# Side-chain replacements in a minibinder against flavodoxin

Target, flavodoxin from Chondrus crispus: KIGIFFSTSTGNTTEVADFIGKTLGAKADAPIDVDDVTDPQALKDYDLLFLGAPTWNTGADTERSGTSWDEFLYDKLPEVDMKDLPVAIFGLGDAEGYPDNFCDAIEEIHDCFAKQGAKPVGFSNPDDYDYEESKSVRDGKFLGLPLDMVNDQIPMEKRVAGWVEAVVSETGV

Starting design, a 65-residue minibinder: LEERIRRLLQQLIDGLGEDHKLTVVTRQQLDYYVEHAGSPSSNINPRDMRKNVAFLEKRKARALQ

Structure prediction before any mutation:
Amino acid sequence: KIGIFFSTSTGNTTEVADFIGKTLGAKADAPIDVDDVTDPQALKDYDLLFLGAPTWNTGADTERSGTSWDEFLYDKLPEVDMKDLPVAIFGLGDAEGYPDNFCDAIEEIHDCFAKQGAKPVGFSNPDDYDYEESKSVRDGKFLGLPLDMVNDQIPMEKRVAGWVEAVVSETGV
Amino acid sequence: LEERIRRLLQQLIDGLGEDHKLTVVTRQQLDYYVEHAGSPSSNINPRDMRKNVAFLEKRKARALQ
């Protein structure tokens, strides 16, 4: 059973989350906005989590999404022991407008969930987009899947579908 | 929606200052909205954005307690 948890500012993250749910079909519950989560223990109901957020507040150490993730990661997530639960993170950014902080929210989510014992999966090629720097690149890998729907350089649906398939294969879920 | 975000931003400036994280992120989202809301190719979903603005208003209220 696969869970999809997201937050959004302008709706692009919702669109990606909905597409992931459509791609997974019966394997996944409908996507859940993190702002609607009252009991964070609900995250443990799943065998794999897809987590999605935009990036705002560029350059910041914390609270990079500008959405309800900024509260959830620090107020609710610490209550949850995520031991070995696989998490795959996708993030929305603007490679042209914010080339020095591309999809930085991915690293924040990665580190917060890893701190709770989660197992990050779904790392991707850091060279797919033309940006200068991202905090979400570590040891030559992006810590999740970056997406730029502002500049429309790479079609979202094909990119996301391929990544989702790779994550399911990686985890055996 | 623009006027709601401008009001929120002014309240954040007055109460928390221009450099506070909530102020910074709200200004960024307002600037994005102003730049893109009138475009036929806009990616803005107003329902989703209103929900996030409500979240930011809630965060403001908590920060000012």
């Amino acid at each position: 059973k696969i869970g999809i948890f997201f937050s959004t500012s302008t709706g692009n993250t919702t669109e990606v989350a909905d597409f992931i749910g459509k791609t997974l079909g019966a394997k996944a519950d409908a996507p859940i906005d993190v702002d609607d989560v009252t009991d964070p223990q609900a995250l443990k109901d799943y065998d794999l989590l897809f987590l999605g957020a935009p990036t705002w507040n560029t350059g910041a150490d914390t609270e990079r999404s500008g959405t309800s993730w900024d509260e959830f990661l620090y107020d609710k997530l610490p209550e949850v022991d995520m031991k070995d639960l696989p998490v795959a993170i996708f993030g929305l950014g603007d490679a042209e407008g914010y080339p020095d902080n591309f999809c930085d929210a991915i690293e924040e989510i990665h580190d917060c969930f890893a701190k709770q014992g989660a197992k990050p999966v779904g790392f991707s090629n850091p060279d797919d987009y033309d940006y200068e720097e991202s905090k979400s690149v570590r040891d030559g890998k992006f810590l999740g899947l970056p997406l730029d729907m502002v500049n429309d350089q790479i079609p979202m649906e094909k990119r996301v579908a391929g990544w989702v398939e790779a994550v399911v294969s990686e985890t055996g879920v | 929606l623009e006027e709601r975000i401008r009001r929120l931003l002014q309240q954040l400036i007055d109460g928390l200052g221009e450099d506070h994280k909530l102020t910074v992120v709200t200004r960024q989202q307002l600037d994005y909205y102003v730049e893109h809301a009138g475009s036929p190719s806009s990616n803005i979903n107003p329902r989703d954005m209103r929900k996030n603005v409500a979240f930011l208003e809630k965060r403001k209220a908590r920060a000012l307690q």

The site combines target loop residues (T8 to G11, W56, N57, T62, E63, G66 and T67) with nearby residues including T14, D33, D35, D36, S68 and E71. The binder meets it through helix 2, helix 3 and the loop between them. All structures and binding effects described here are computed, not measured.

Each variant is made from and compared with the template, the best design so far, which is initially the starting design.

## 1. K58R

K58, in binder helix 3, forms a salt bridge with target D35. With arginine here, the variant is a better predicted binder and becomes the template.

R58 keeps the bridge, and its broad guanidinium group may pair more favorably with the carboxylate. Elsewhere, binder Q28 shifts its backbone hydrogen bond from target N57 to W56, and binder V25 loses contact with target G66, so the benefit may not be purely local.

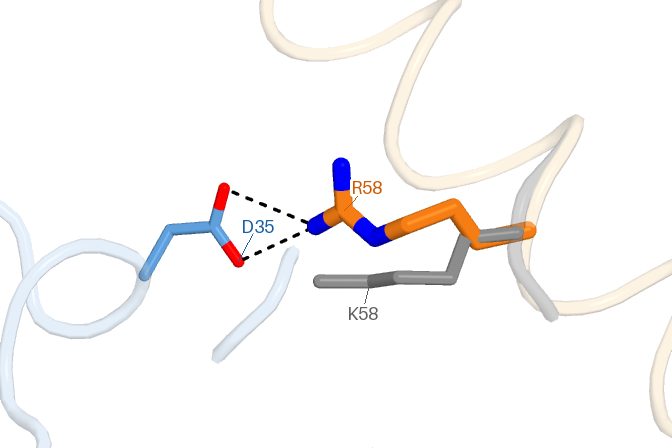
K58R beside target D35, with the old side chain in gray, the new one in orange and the target in blue. Only one of the repeated predictions is pictured each time, with dashes for its possible hydrogen bonds; the text goes by what most predictions agree on, which may be fewer bonds.

## 2. Q28N

In helix 2, binder Q28 lies against target W56 and hydrogen-bonds to its backbone. Shortening it to asparagine is predicted to strengthen binding, and K58R/Q28N becomes the template.

N28 preserves both interactions, while binder V25 regains contact with target G66. The shorter amide may make the same bond with less flexibility to give up.

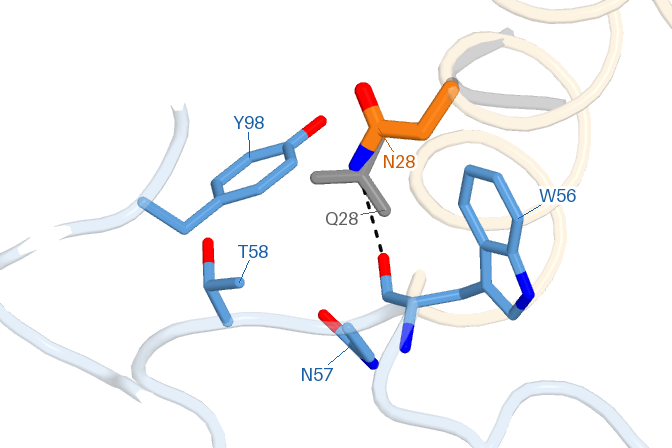
Q28N with target W56, N57, T58 and Y98.

## 3. D48S

Binder D48, in helix 3, rests against target T8 and G11 and hydrogen-bonds to T14. Serine at this position is predicted to be highly damaging.

No reliable binding arrangement emerges. Serine is shorter and uncharged, and probably cannot substitute for the carboxylate at this threonine-rich loop.

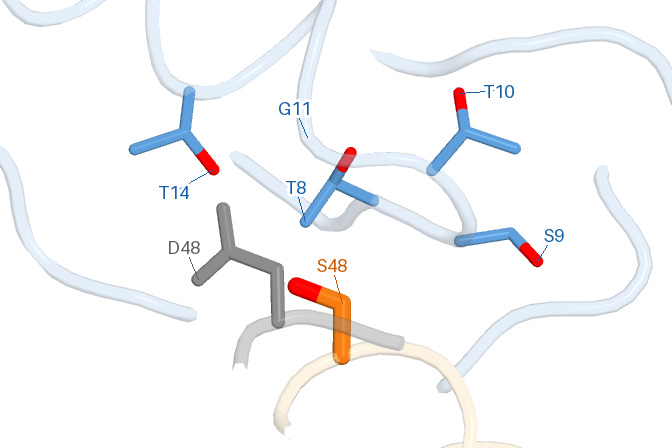
D48S with target T8 to G11 and T14.

## 4. K21P

K21 of binder helix 2 hydrogen-bonds to target T62 and lies along E63. The proline variant is inferior by the score.

P21 only grazes target N57. It lacks the reach, charge and donor group of lysine, which probably accounts for the decline, and it may also strain the helix.

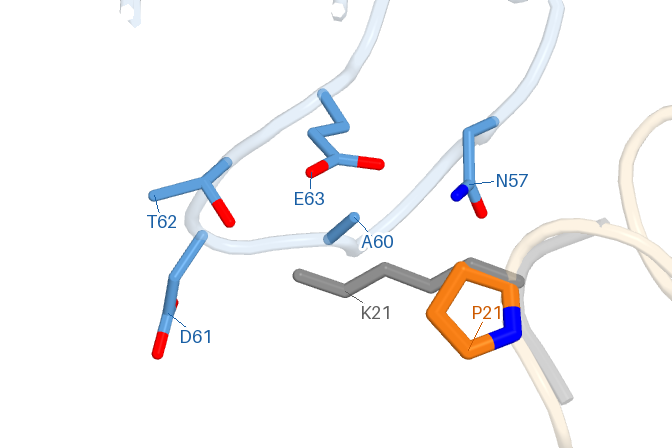
K21P with target N57 and A60 to E63.

## 5. V25Y

Binder V25, in helix 2, sits against target W56, N57 and G66. With tyrosine in its place, the design is expected to be a much weaker binder.

Y25 touches the same residues, but its neighbors suffer: K21 loses its hydrogen bond to target T62, N28 its bond to the W56 backbone, and Q29 its contact with W56. The ring seems too bulky for the space, and a new salt bridge from binder R58 to target E71 does not compensate.

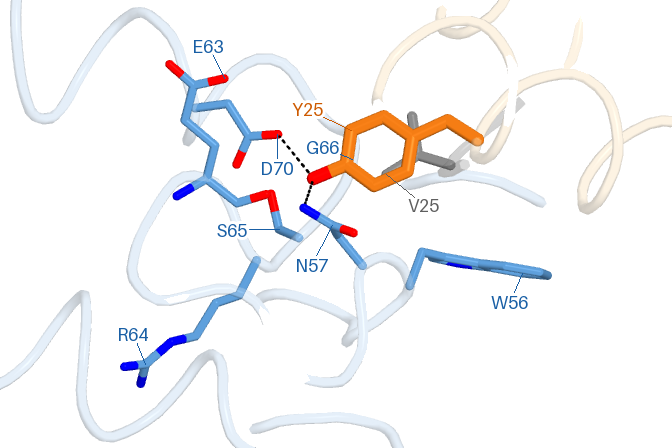
V25Y with target W56, N57, E63 to G66 and D70.

## 6. N52D

N52, in binder helix 3, contacts target S9 and T67 and hydrogen-bonds to the G66 backbone. Aspartate here is predicted to weaken binding severely.

The variant cannot be placed on the target with confidence. Although similar in shape to asparagine, aspartate lacks the amide donor and brings negative charge to an acidic surface, and either could be responsible.

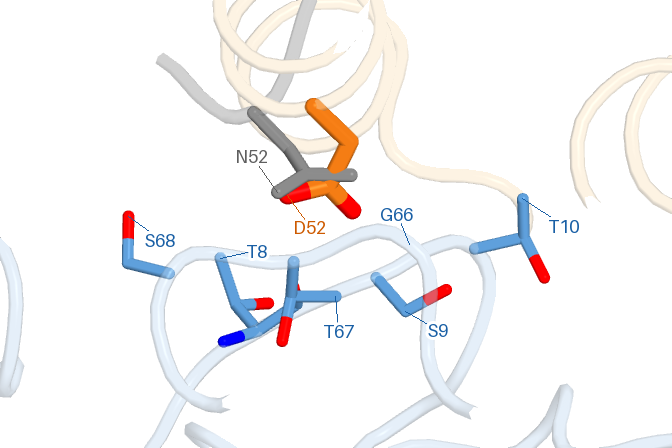
N52D with target T8 to T10 and G66 to S68.

## 7. N52H

Histidine now replaces the same asparagine, which lies between target S9, G66 and T67. The result is a far poorer predicted binder.

H52 retains those contacts and adds a hydrogen bond to S9, but binder Q29 loses its bond to the G66 backbone. The larger ring may disturb this shared polar network. Together, the replacements at 52 suggest a need for both the size and the chemistry of asparagine.

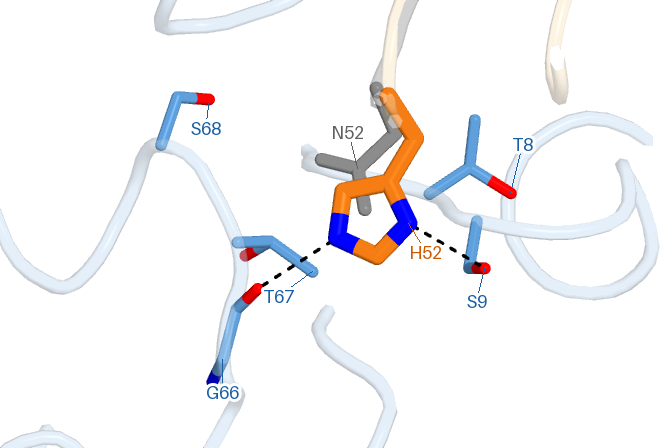
N52H with target T8, S9 and G66 to S68.

## 8. K51E

Binder K51, in helix 3, forms salt bridges with target D33 and D36 and touches D35. By the score, the glutamate variant is greatly inferior.

Its position on the target is uncertain. Reversing the charge presumably turns attraction to this aspartate cluster into repulsion.

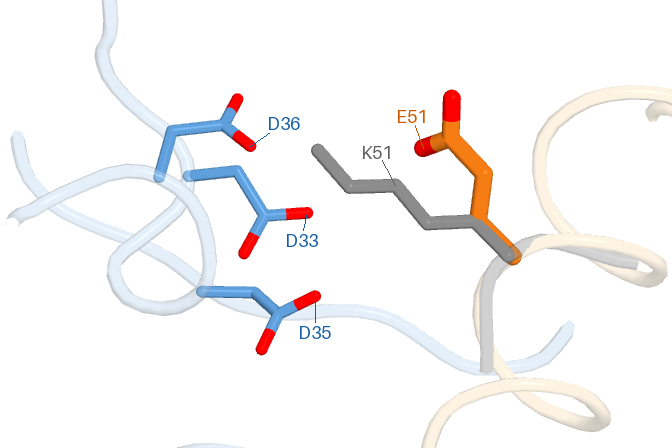
K51E laid onto the template's pose, with target D33, D35 and D36.

## 9. Y32S

The ring of Y32, in binder helix 2, lies against target T10 and W56. Replacing it with serine is predicted to weaken binding sharply.

S32 still touches W56 but no longer reaches T10, which binder I44 now contacts. Loss of the broad surface spanning the two target residues is the likely cause.

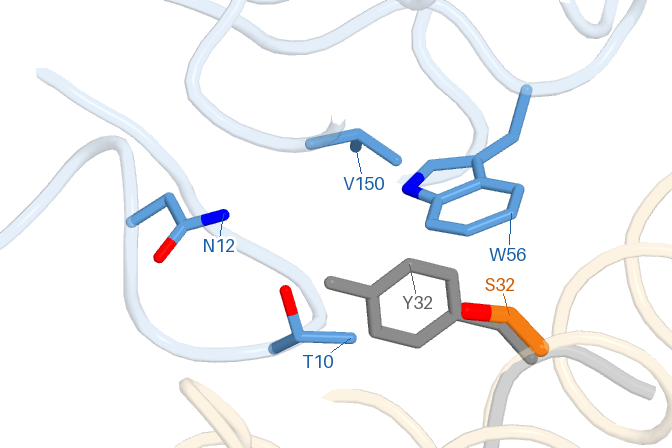
Y32S with target T10, N12, W56 and V150.

## 10. Y32L

Leucine is substituted for the same tyrosine, which spans target T10 and W56. This variant is expected to be a much weaker binder than the template.

Like serine, L32 keeps W56 and loses T10. Binder Q29 also gives up its bond to the target G66 backbone. Hydrophobicity alone appears insufficient, and the length and flat shape of tyrosine probably matter.

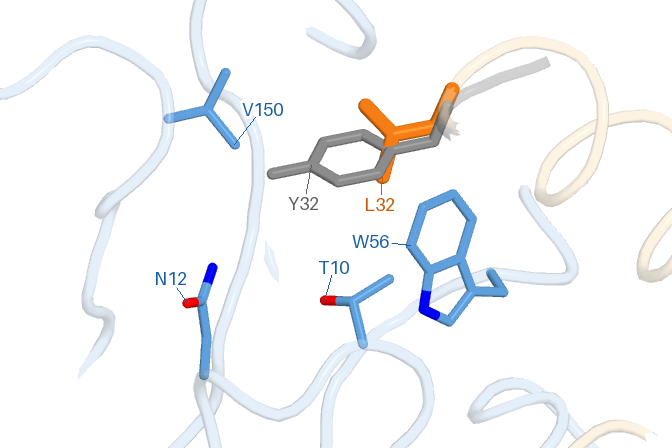
Y32L with target T10, N12, W56 and V150.

## 11. F55H

In helix 3, binder F55 covers target T67, S68 and E71. A histidine here is predicted to be very damaging.

H55 keeps these contacts and adds hydrogen bonds to S68 and the T67 backbone. Binder R59 gains a salt bridge with target E71, while R62 loses one with D75. The contacts do not readily explain so large a decline, though a polar ring may cost more to bury than its bonds repay.

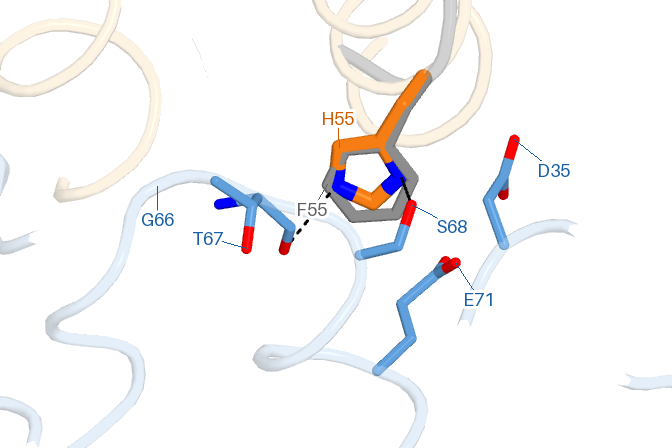
F55H with target D35, G66 to S68 and E71.

## 12. R59N

R59 of binder helix 3 forms a salt bridge with target E63. The asparagine variant is a far poorer predicted binder.

N59 makes no lasting contact with the target, although binder R58 picks up a bridge to target E71. A short, neutral side chain probably cannot engage this acidic patch.

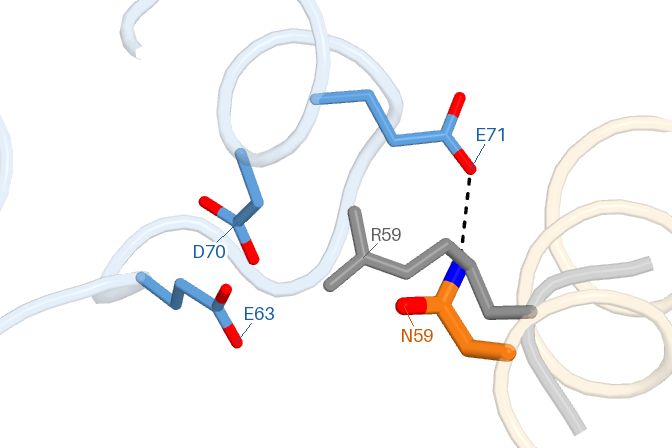
R59N with target E63, D70 and E71.

## 13. R59T

Threonine takes the place of the same arginine, the partner of target E63. The replacement is predicted to weaken binding.

T59 likewise has no stable target contact, and binder F55 loses touch with target E71. Both replacements at 59 point to the value of a long, positive side chain, but the contacts do not explain why threonine costs less.

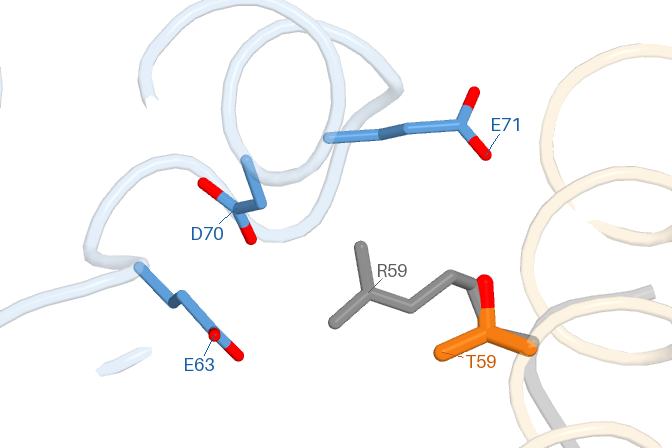
R59T with target E63, D70 and E71.

## 14. Q29E

Binder Q29, in helix 2, lies against target S9 and W56 and hydrogen-bonds to S9 and the G66 backbone. Glutamate yields a variant that is much inferior by the score.

E29 keeps the S9 hydrogen bond and the W56 contact, but loses its packing against S9 and its bond to G66. As with N52D, an amide has become a carboxylate, which cannot donate to a backbone carbonyl and probably suits the acidic surroundings poorly.

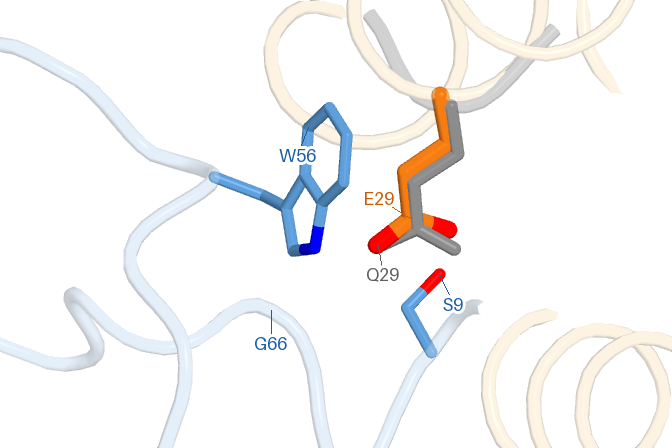
Q29E with target S9, W56 and G66.

## 15. K51Y

Tyrosine replaces binder K51, which faces target D33, D35 and D36. The design is expected to be a far weaker binder.

As with glutamate, no dependable arrangement is found. Because a neutral residue also fares badly, losing the positive charge may be damaging even without repulsion, though the bulk of the ring could contribute.

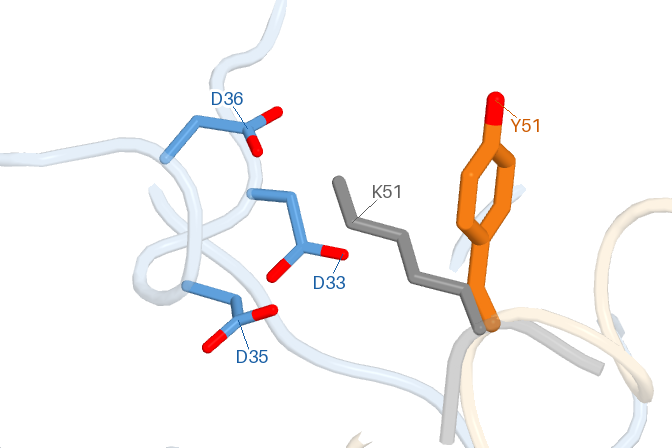
K51Y laid onto the template's pose, with target D33, D35 and D36.

## 16. K21H

Binder K21, which bonds to target T62 and lies along E63, is changed to histidine. This gives a poorer predicted binder.

H21 hydrogen-bonds to E63 but loses the bond to T62. As with proline, the missing reach and positive charge of lysine are plausible causes.

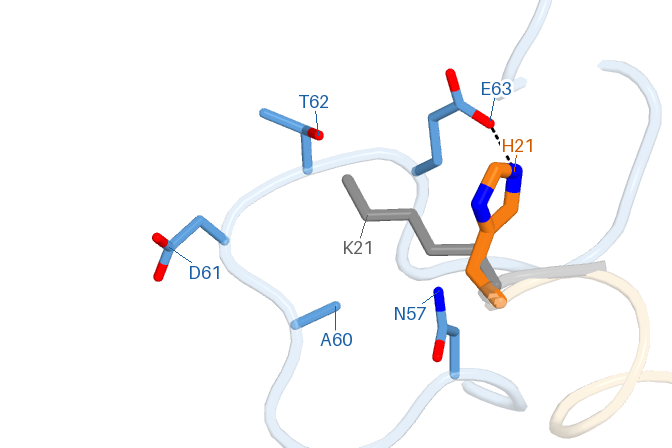
K21H with target N57 and A60 to E63.

## The best design and what the target favors

The best design is K58R/Q28N, a better predicted binder than the starting design, with a confidently modelled interface.

Final sequence: LEERIRRLLQQLIDGLGEDHKLTVVTRNQLDYYVEHAGSPSSNINPRDMRKNVAFLERRKARALQ

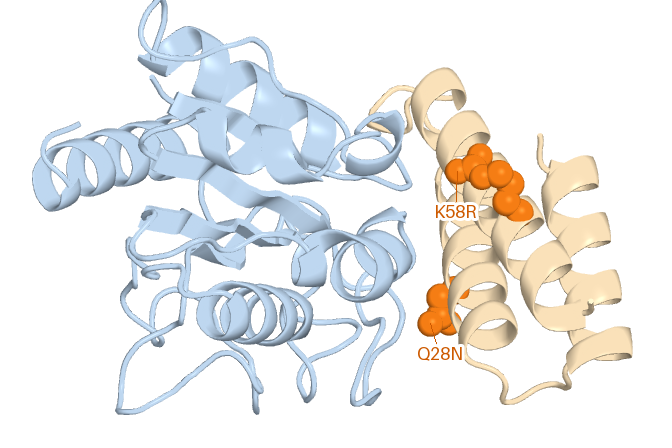
The final complex, with the target in pale blue, the binder in pale orange and the replaced side chains N28 and R58 as orange spheres.

The predictions favor long, positive side chains facing the target's acidic residues: binder K51 at D33 and D36, R58 at D35, R59 at E63, and K21 beside T62 and E63. Binder R62 also bridges to target E71 and D75, but was not varied.

At the target's loops, they favor closely fitted polar groups. Binder Q29 and N52 supply amides to the G66 backbone, N28 a short amide to the W56 backbone, and D48 a carboxylate near T8, G11 and T14. The backbones of binder N45 and M49 bond to those of target T10 and S9. For packing, they favor compact V25 and aromatic Y32 against target W56, and nonpolar F55 over target T67 and S68.

The changes to avoid, by these predictions, are removing the positive charges, introducing acids at binder positions 29, 51 or 52, adding bulk at 25 or 52, and shrinking 32 or 48. Extra hydrogen bonds, as histidine makes at 52 and 55, do not by themselves improve predicted binding.